# Tuning an antibody against a YCII-related domain

The starting design was an antibody Fv draped across a helix of its target, a YCII-related domain-containing protein from Bacteroidota. Its VH CDR-H2 loop sat against target Leu18 through Asp23, while CDR-H1 and CDR-H3 reached toward a neighbouring strand. From VL, CDR-L3 formed salt bridges with target Asp26, and CDR-L1 stretched from Ile27 and Pro30 to a second helix carrying Lys58 and Ile62.

Target sequence: MKKTIVTRHRVGNFDTWLKGHQDRLDIFGPAMSGLKTFQDANDPNSVVMVIEVTDMDKFEAILKDPSNDTLKKKHTVLEPITLSMQVEP

Starting design: VH: QVQLVESGPEMRKPGESLKISCKTSGYISDNSSTAWVRQLPGKGLQWMGIINAQYSDERYHPSVQGHVTMSTDSSLTTAYLQWSSLKASDTGIYYCARNDFTNGQFSFPYSWGQGTLVTVSS VL: DIQLTQSPDSLAVSLGERATINCKSSQSLLLSGAGYNRLAWYQHKSGQPPKLLFFWADRRASGVSDRFSGSGSGTDFTLTIDNLQAEDVALYYCQHKRGGLRNFGQGTKLEIK

Co-folded model of the target and the binder:
Amino acid sequence: MKKTIVTRHRVGNFDTWLKGHQDRLDIFGPAMSGLKTFQDANDPNSVVMVIEVTDMDKFEAILKDPSNDTLKKKHTVLEPITLSMQVEP
Amino acid sequence: QVQLVESGPEMRKPGESLKISCKTSGYISDNSSTAWVRQLPGKGLQWMGIINAQYSDERYHPSVQGHVTMSTDSSLTTAYLQWSSLKASDTGIYYCARNDFTNGQFSFPYSWGQGTLVTVSS
Amino acid sequence: DIQLTQSPDSLAVSLGERATINCKSSQSLLLSGAGYNRLAWYQHKSGQPPKLLFFWADRRASGVSDRFSGSGSGTDFTLTIDNLQAEDVALYYCQHKRGGLRNFGQGTKLEIK
């Protein structure tokens, strides 16, 4: 069952983070079918991703996997990463 | 269905410049990137690099880094592969390929151009 | 740099029989946590662009016959073609996507015996 999820976090350097786009597609690709990327209109170092998740358990496993910490650091990802779920009517 | 049409065959001499193109018809998303793959005479497939210009995400195989440049036009419909100074060893067939991640769990290219023959000889 | 070594370099198999092609990676392709392997298989026929057969090692691409199967994990992967048909004559390549690169193996030529 597909779920739309929104993530938000800060980055140390937006241009560096943006160049990591293919890595994000590669790592999360097994658990998602769509990704849209946004920069906050007022804070250039606040980023949002809207994700069409196809396997929530795998998505969470990827998000929490400490073996990805090197890539998060390379791309200047800052904690916390907040996650919002679509509200179902 | 997305179709990729590459520019026609090219003949050049060593030291000359060349820019070949790969035009995509159909819908293109921000997540689409273009890969370039070549086949040199008597050799197998060689991945050259991948580009998503919208995200400034460009990755070159070390064997071609500094020798070729990948780019796209502003509409993201046309990708380019460019040499400032060709070598005879660049002779081969050059394929472009695109992945469109929004169609599922594809992280490898599934749409390919027909190939561009580049011949470099004195 | 991750090196992919395929075996054999070429093989000939009778129609209706099974062909087996192996791919060995110099480093693990397993994406820990999610359990996916960062490996694809391609078929390349002369005069045509390459065709994707499998991604994530064992996930069949659209339009690929169920006679083909992909398996393996970590450093060792296998492409199997059952009930070999004349149209299966081609070069076959594995490809990784680790370390920001997407290198191919050297290829395996499959012929009808």
């Amino acid at each position: 069952m597909k779920k739309t999820i929104v993530t938000r976090h800060r980055v140390g350097n937006f241009d560096t983070w943006l160049k990591g786009h293919q890595d994000r597609l590669d790592i999360f690709g097994p658990a998602m079918s769509g990704l849209k990327t946004f920069q906050d209109a007022n804070d250039p170092n606040s980023v949002v991703m809207v994700i069409e998740v196809t396997d929530m358990d795998k998505f969470e496993a990827i998000l929490k996997d400490p073996s990805n910490d090197t890539l998060k650091k390379k791309h200047t990802v800052l904690e916390p990463i907040t996650l919002s779920m679509q509200v179902e009517p | 269905q997305v179709q990729l049409v590459e520019s026609g065959p090219e003949m050049r001499k060593p030291g000359e410049s060349l820019k070949i193109s790969c035009k995509t018809s159909g819908y293109i998303s921000d997540n689409s990137s273009t890969a370039w793959v070549r086949q040199l005479p008597g050799k197998g497939l060689q991945w050259m690099g991948i580009i998503n210009a919208q995200y400034s995400d460009e990755r070159y195989h070390p064997s071609v880094q500094g020798h070729v440049t990948m780019s796209t036009d502003s509409s993201l419909t046309t990708a380019y592969l460019q040499w400032s100074s060709l070598k005879a060893s660049d002779t081969g067939i050059y394929y472009c390929a695109r992945n469109d991640f929004t169609n599922g769990q594809f992280s490898f290219p599934y749409s390919w151009g027909q190939g561009t023959l580049v011949t470099v000889s004195s | 740099d991750i090196q992919l070594t395929q075996s054999p370099d070429s093989l000939a198999v009778s129609l209706g029989e099974r062909a087996t092609i192996n791919c060995k990676s110099s480093q693990s392709l397993l994406l820990s946590g999610a359990g996916y392997n960062r490996l694809a298989w391609y078929q390349h026929k002369s005069g045509q662009p390459p065709k994707l057969l499998f991604f994530w090692a064992d996930r069949r691409a659209s339009g690929v016959s169920d006679r083909f199967s992909g398996s393996g994990s970590g450093t060792d992967f296998t492409l199997t073609i059952d009930n070999l048909q004349a149209e299966d004559v081609a070069l076959y390549y594995c490809q990784h996507k680790r370390g920001g690169l997407r290198n191919f193996g050297q290829g395996t030529k499959l012929e009808i015996k």

All structures and binding effects here came from computer prediction, not laboratory tests. Antibody residues are marked VH or VL and numbered sequentially along each chain; unmarked residues belong to the target.

## Variant 1

This variant changed VH aspartate 57 to tryptophan, arginine 59 to tyrosine, phenylalanine 101 to lysine and serine 107 to asparagine. Think of it as a large predicted downgrade to binding. It had no reliable placement on the target. VH Asp57 had hydrogen-bonded to the backbone of His21 and Gln22, and VH Arg59 had paired with Asp23, so bulky, uncharged replacements may have disrupted this polar patch.

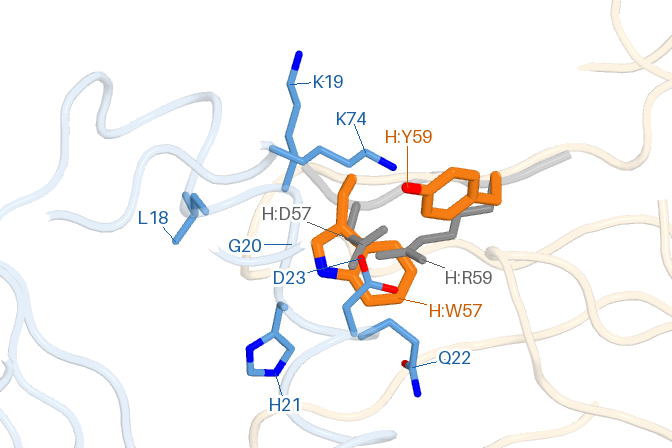
VH Asp57 to Trp and Arg59 to Tyr, laid onto the earlier pose near Lys19 through Asp23, with old side chains gray, new ones orange and target residues blue. Throughout, dashed lines are the polar contacts of just the one model drawn; a bond that most other predictions lack is treated as absent in the text.

## Variant 2

Here VH arginine 59 went to glutamate, threonine 102 to histidine and glycine 104 to serine, and VL tryptophan 56 to tyrosine. The set was predicted to be strongly affinity-lowering, and its position was uncertain. An acid at VH 59 would face the like charge of Asp23, a plausible problem, though the other mutations may have contributed.

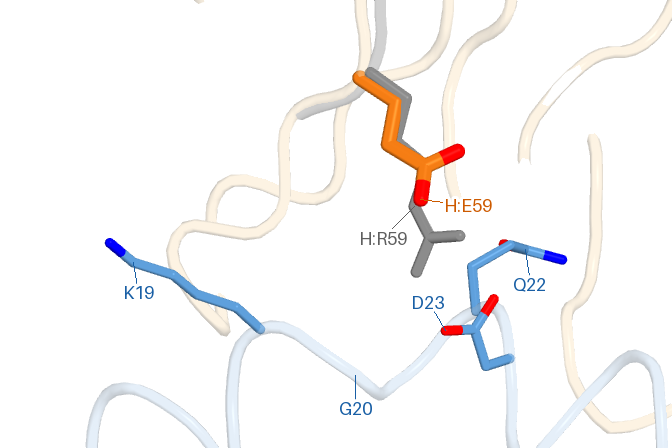
VH Arg59 to Glu, laid onto the earlier pose near Lys19, Gln22 and Asp23.

## Variant 3

With VH asparagine 31 changed to arginine and phenylalanine 101 to leucine, computed binding fell sharply. No dependable arrangement emerged. VH Asn31 had hydrogen-bonded to His21 and the Leu35 backbone, a spot that may be too snug for arginine, while VH Phe101 had lain against Leu25 and Met32.

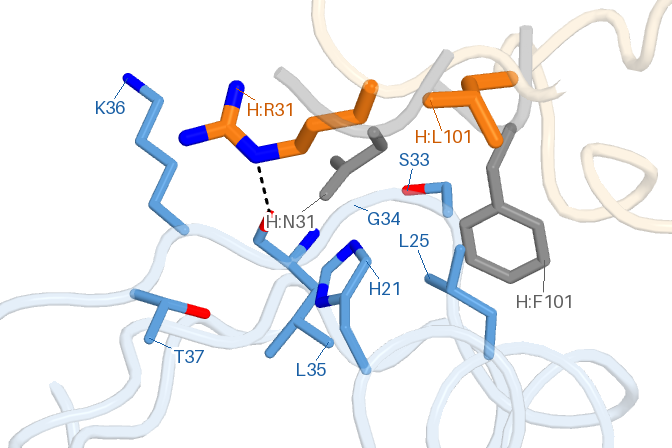
VH Phe101 to Leu and Asn31 to Arg, with His21, Leu25 and Ser33 through Thr37.

## Variant 4

Changing VL glycine 33 to alanine and tyrosine 36 to valine was a predicted upgrade. VL Gly33 had offered a backbone hydrogen bond to Asp65; alanine instead nestled against Ala61, Ile62 and Asp65. VL Val36 kept the Pro30 contact but gave up Lys58, and VL Ala34 now reached Pro30 too. Compact nonpolar groups perhaps fitted better between the helices.

CDR-H3 also shifted: VH Phe101 left Leu25, Gly29 and Met32, while VH Phe106 picked up Met32 and Ser33. This became the best design so far, with both mutations carried forward.

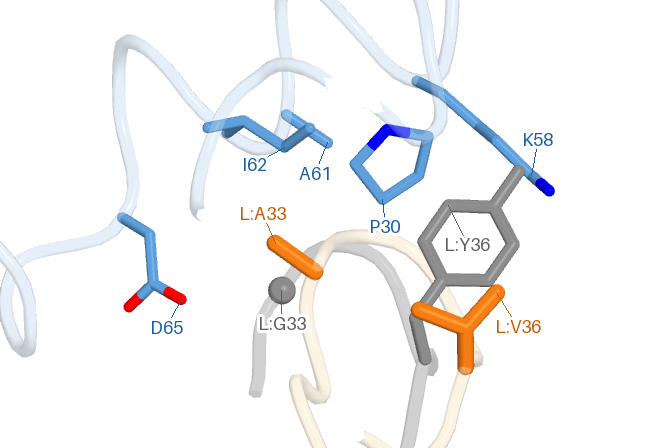
VL Gly33 to Ala and Tyr36 to Val, with Pro30, Lys58, Ala61, Ile62 and Asp65.

## Variant 5

Taking VH arginine 59 to tyrosine and VL valine 36 to isoleucine came out as strongly affinity-lowering in the prediction. The antibody could not be placed with confidence. Isoleucine is a modest enlargement beside Pro30, whereas tyrosine cannot form the Asp23 salt bridge, making the VH mutation the likelier cause.

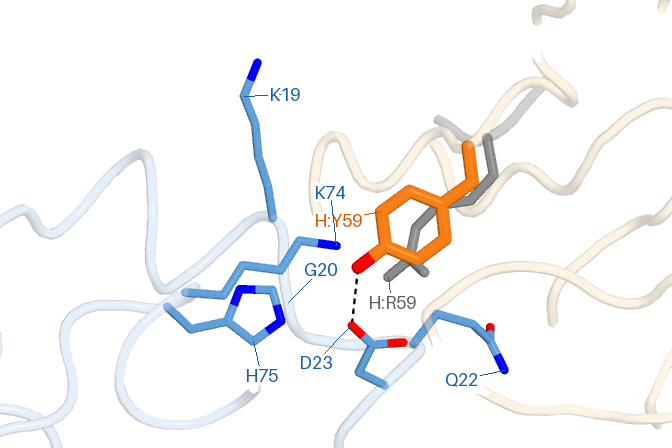
VH Arg59 to Tyr, with Lys19, Gln22 and Asp23.

## Variant 6

For VH alanine 53 to proline, serine 56 to glycine, aspartate 57 to serine and serine 107 to proline, the predicted change in binding was a large decrease. VH Ser57 still hydrogen-bonded to the helix backbone, at Lys19 and Gln22 rather than His21 and Gln22, and VH Gly56 only grazed Lys19. VH Phe106 lost Met32 and Ser33. Neither proline made steady contact, but their rigidity may have reshaped the loops.

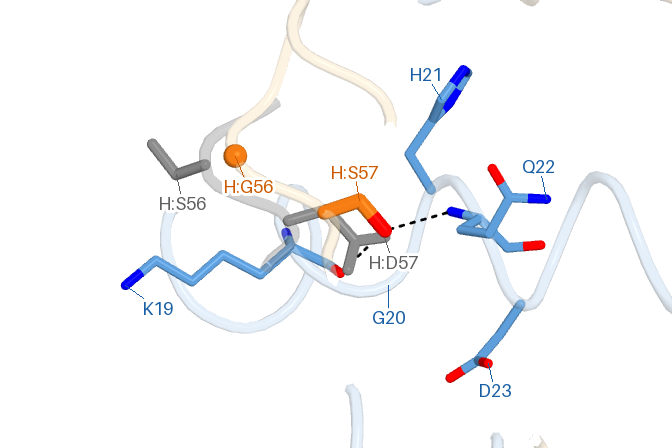
VH Asp57 to Ser and Ser56 to Gly, with Lys19 through Asp23.

## Variant 7

This one combined VH aspartate 30 to isoleucine and tyrosine 55 to histidine with VL alanine 33 to isoleucine and alanine 34 to tryptophan. It amounted to a major predicted downgrade, without a trustworthy binding position. Both VL alanines had sat against Ile62, where larger side chains might not fit. Histidine also offered less nonpolar surface for Leu18 than VH Tyr55 had.

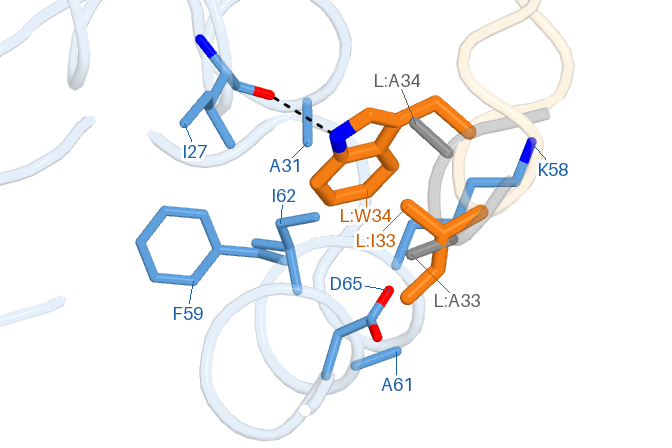
VL Ala34 to Trp and Ala33 to Ile, with Lys58, Ala61, Ile62 and Asp65.

## Variant 8

Mutating VH serine 56 to glycine and phenylalanine 101 to glycine was predicted to be roughly affinity-preserving. Contact from VH 56 to Lys19 faded, VH 101 let go of Ser33, and the VH Phe106 backbone gained a hydrogen bond to Gln22. Both removed side chains seemed dispensable by this stage, though the best design so far stayed unchanged.

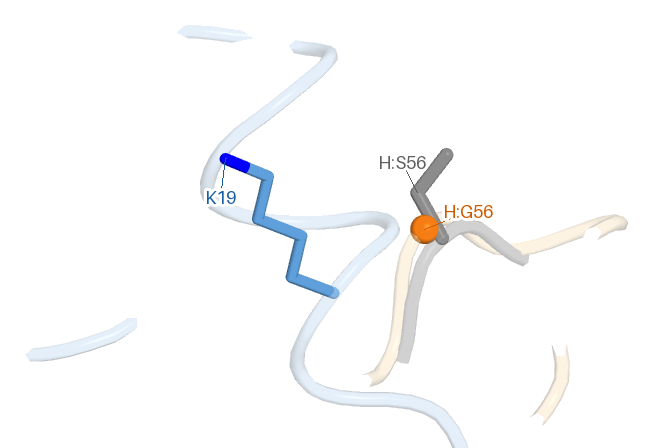
VH Ser56 to Gly, beside Lys19.

## Variant 9

When VH tyrosine 55 became leucine and arginine 59 became asparagine, modelled binding dropped steeply. Where this variant sat was unclear. It removed both the ring lying against Leu18, His21 and Thr37 and the charge paired with Asp23, and either loss could have mattered.

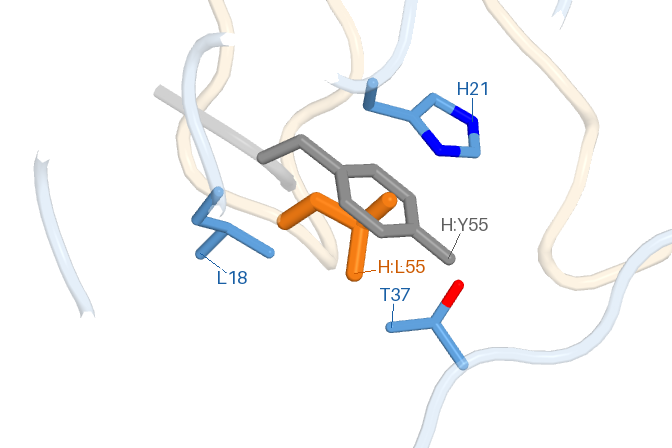
VH Tyr55 to Leu, with Leu18, His21 and Thr37.

## Variant 10

Think of VH serine 33 to alanine plus VL leucine 31 to tyrosine as a predicted upgrade. VL Leu31 had simply rested on Ile27; tyrosine kept that contact, reached Pro30 and hydrogen-bonded to the Ile27 backbone. Those gains may have outweighed VH 33 losing its hydrogen bond to Gln22 and VL Ala33 slipping off Ala61. Both mutations joined the best design so far.

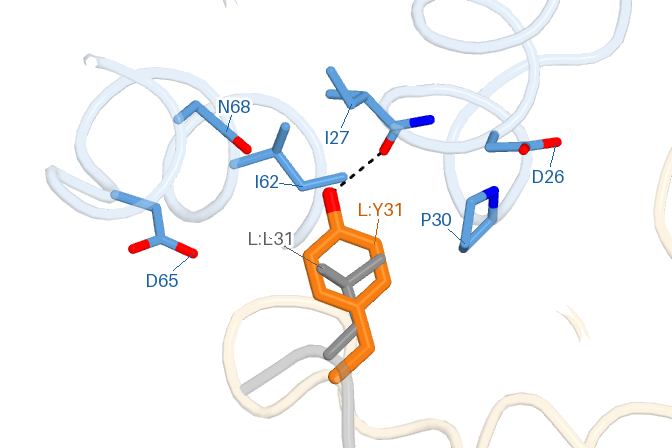
VL Leu31 to Tyr, with Asp26, Ile27 and Pro30.

## Variant 11

The pairing of VH arginine 59 to asparagine with VL alanine 34 to leucine was computed to be strongly affinity-lowering. The Asp23 salt bridge vanished, and neighbouring VH Tyr55 and Ser56 lost Thr37 and Lys19. VL Leu34 still touched Pro30 and Ile62, but its backbone hydrogen bond to Lys58 gave way to simple contact. Both ends of the interface appeared disturbed.

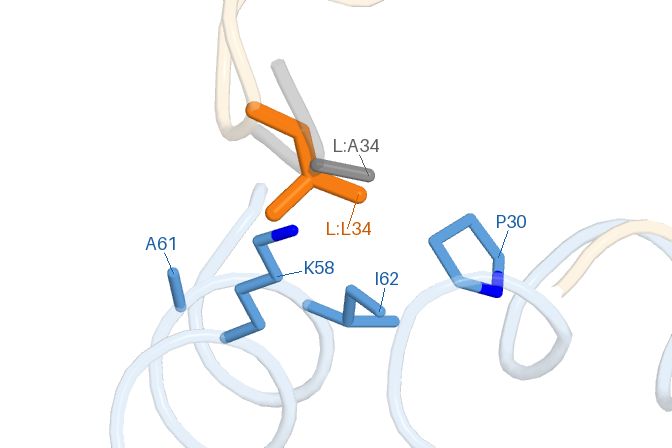
VL Ala34 to Leu, with Pro30, Lys58, Ala61 and Ile62.

## Variant 12

Swapping VH isoleucine 50 to tyrosine and VL tyrosine 31 to isoleucine left predicted binding about the same. VL Ile31 lost the hydrogen bond to Ile27 and merely brushed the surface. Meanwhile VH Tyr50 settled against Gln22, where isoleucine had made only faint contact, and nearby VH residues closed in too. Gain and loss may have cancelled, and neither mutation was kept.

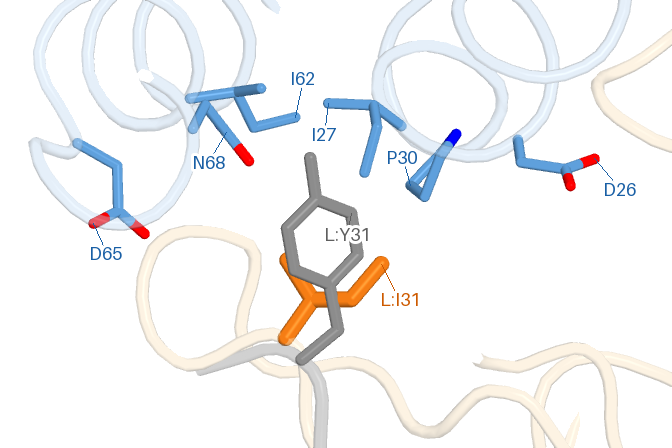
VL Tyr31 to Ile, with Asp26, Ile27 and Pro30.

## Variant 13

Together, VH aspartate 57 to histidine and arginine 59 to tyrosine made a large predicted downgrade. VH His57 hydrogen-bonded to the Lys19 backbone instead of His21 and Gln22, VH Tyr59 found no lasting partner, and VH Tyr55 lost Thr37. The substitute bond apparently could not make up for the original polar network.

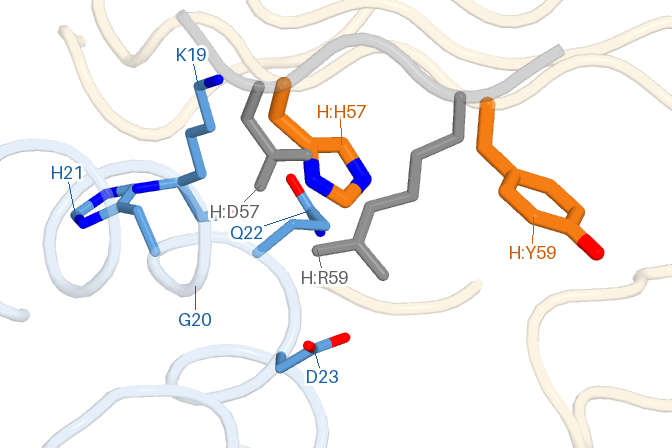
VH Asp57 to His and Arg59 to Tyr, with Lys19 through Asp23.

## Variant 14

This variant took VH tyrosine 55 to alanine, aspartate 57 to serine and phenylalanine 106 to tyrosine, and VL tryptophan 56 to lysine. The model rated it strongly affinity-lowering. VH Ala55 kept only His21, VH Ser57 bonded only to Lys19, VH Tyr106 left Leu25, Met32 and Ser33, and VL Lys56 lost Pro30. With so much contact gone, no single mutation could be blamed.

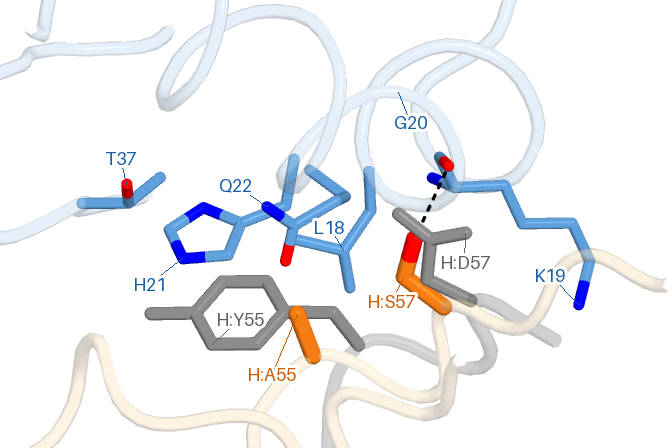
VH Asp57 to Ser and Tyr55 to Ala, with Leu18 through Gln22 and Thr37.

## Variant 15

After changing VH tyrosine 55 to asparagine and phenylalanine 101 to lysine, plus VL alanine 34 to tryptophan and arginine 102 to tyrosine, expected binding was far lower. The prediction settled on no clear complex. VL Arg102 had formed a salt bridge with Asp26; losing it, removing the VH 55 ring and crowding VL 34 were all possible causes.

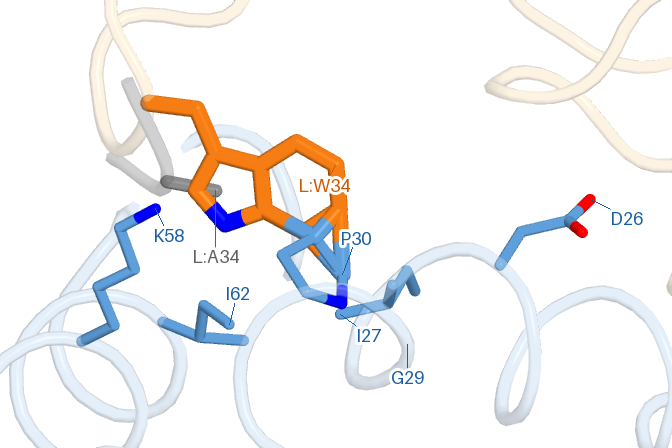
VL Ala34 to Trp, with Pro30, Lys58 and Ile62.

## Variant 16

Here VH alanine 33 went to proline and tyrosine 55 to phenylalanine, with VL tyrosine 31 to glutamine and lysine 97 to valine. The combination was a predicted upgrade. VH Phe55 kept Leu18, His21 and Thr37, suggesting the hydroxyl was unnecessary. VL Gln31 preserved the hydrogen bond to the Ile27 backbone, VL Val97 touched Asp26 without lysine's salt bridge, and VH Pro33 only skimmed Gln22.

These contacts alone did not explain the gain. A better overall fit might, since the VH Asp30 backbone bonded to His21, VH Arg59 regained a bond to the Lys19 backbone, and VH Phe106 reached Gly29. All four mutations entered the best design so far.

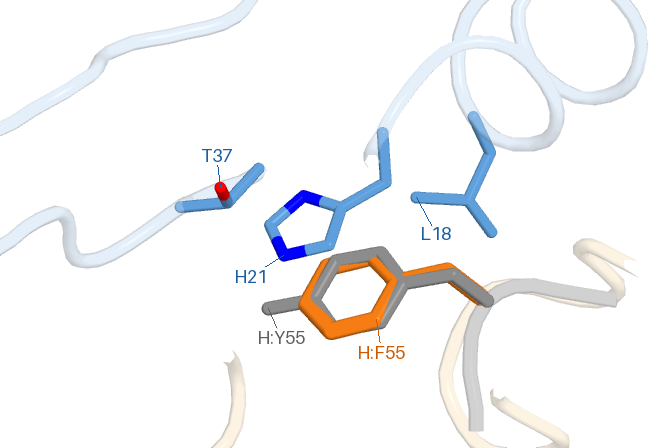
VH Tyr55 to Phe, with Leu18, His21 and Thr37.

## Variant 17

Changing VH aspartate 30 to serine and phenylalanine 106 to tyrosine was modelled as roughly affinity-preserving. This time VH Tyr106 stayed against Leu25, Met32 and Ser33 and added hydrogen bonds to the backbone of Ser33 and Gly34. VH Ser30 lost the bond to His21, perhaps offsetting that gain. Neither mutation was carried forward.

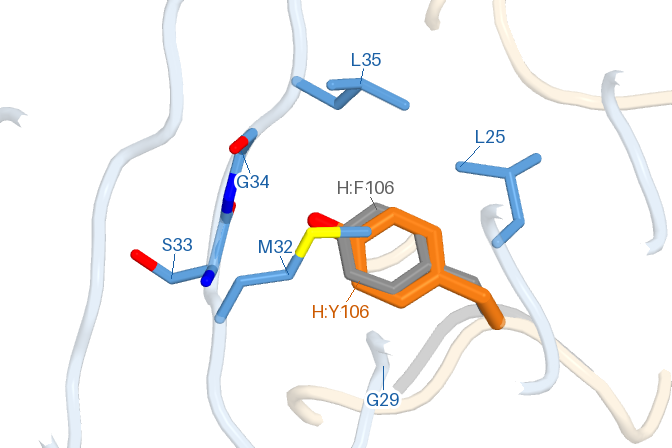
VH Phe106 to Tyr, with Leu25, Met32, Ser33 and Gly34.

## Variant 18

For VH isoleucine 50 to leucine, serine 56 to glutamate, phenylalanine 106 to methionine and serine 107 to aspartate, predicted binding decreased. VH Leu50 and Glu56 held on to Gln22 and Lys19. But VH Met106 lost the ring's contacts with Leu25, Gly29, Met32 and Ser33, and VH Asp107 replaced a hydrogen bond to Asp26 with a nearby like charge. The CDR-H3 mutations were therefore the likelier causes.

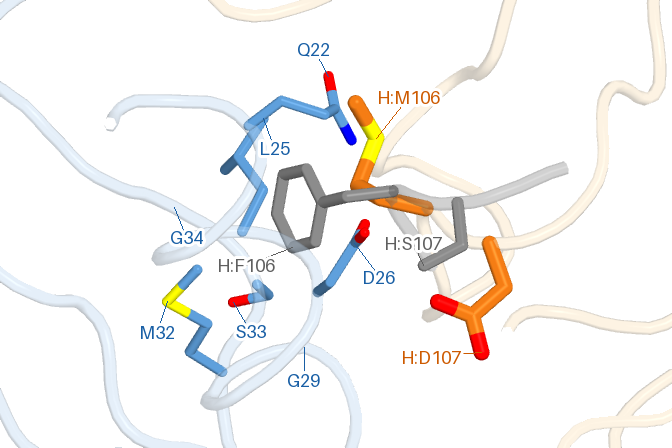
VH Phe106 to Met and Ser107 to Asp, with Leu25, Asp26, Gly29, Met32 and Ser33.

## The resulting design

Variant 16 was the best overall, with a confidently modelled interface and predicted binding far better than the start. It differed from the start at VH Pro33 and Phe55, and VL Gln31, Ala33, Val36 and Val97.

Final design: VH: QVQLVESGPEMRKPGESLKISCKTSGYISDNSPTAWVRQLPGKGLQWMGIINAQFSDERYHPSVQGHVTMSTDSSLTTAYLQWSSLKASDTGIYYCARNDFTNGQFSFPYSWGQGTLVTVSS VL: DIQLTQSPDSLAVSLGERATINCKSSQSLLQSAAGVNRLAWYQHKSGQPPKLLFFWADRRASGVSDRFSGSGSGTDFTLTIDNLQAEDVALYYCQHVRGGLRNFGQGTKLEIK

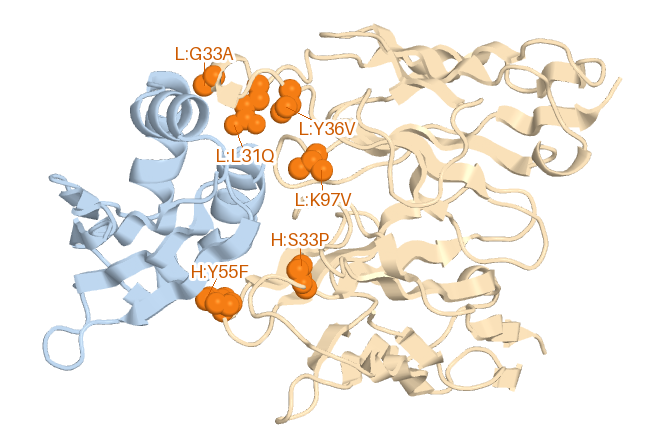
The whole final complex, with the target pale blue, the binder pale orange and side chains differing from the start as orange spheres.

## What this target wants

No mutation was tested alone, so these preferences are inferences. The predictions favored polar partners along the helix: VH Asn31 at His21, VH Asp57 at the His21 and Gln22 backbone, VH Arg59 at Asp23, and VL Arg102 and VH Ser107 at Asp26. Every variant replacing VH Asp57 or Arg59 fared far worse.

They also favored phenylalanine or tyrosine at VH 55, against Leu18, His21 and Thr37, and at VH 106, against Leu25 and Met32. On the VL side, they favored a hydrogen-bond donor at 31 for the Ile27 backbone, alanines at 33 and 34 beside Ile62, and Val36 and Trp56 against Pro30. They argued against enlarging those alanines, giving up the six-membered rings at VH 55 and 106, or placing acids next to Asp23 and Asp26.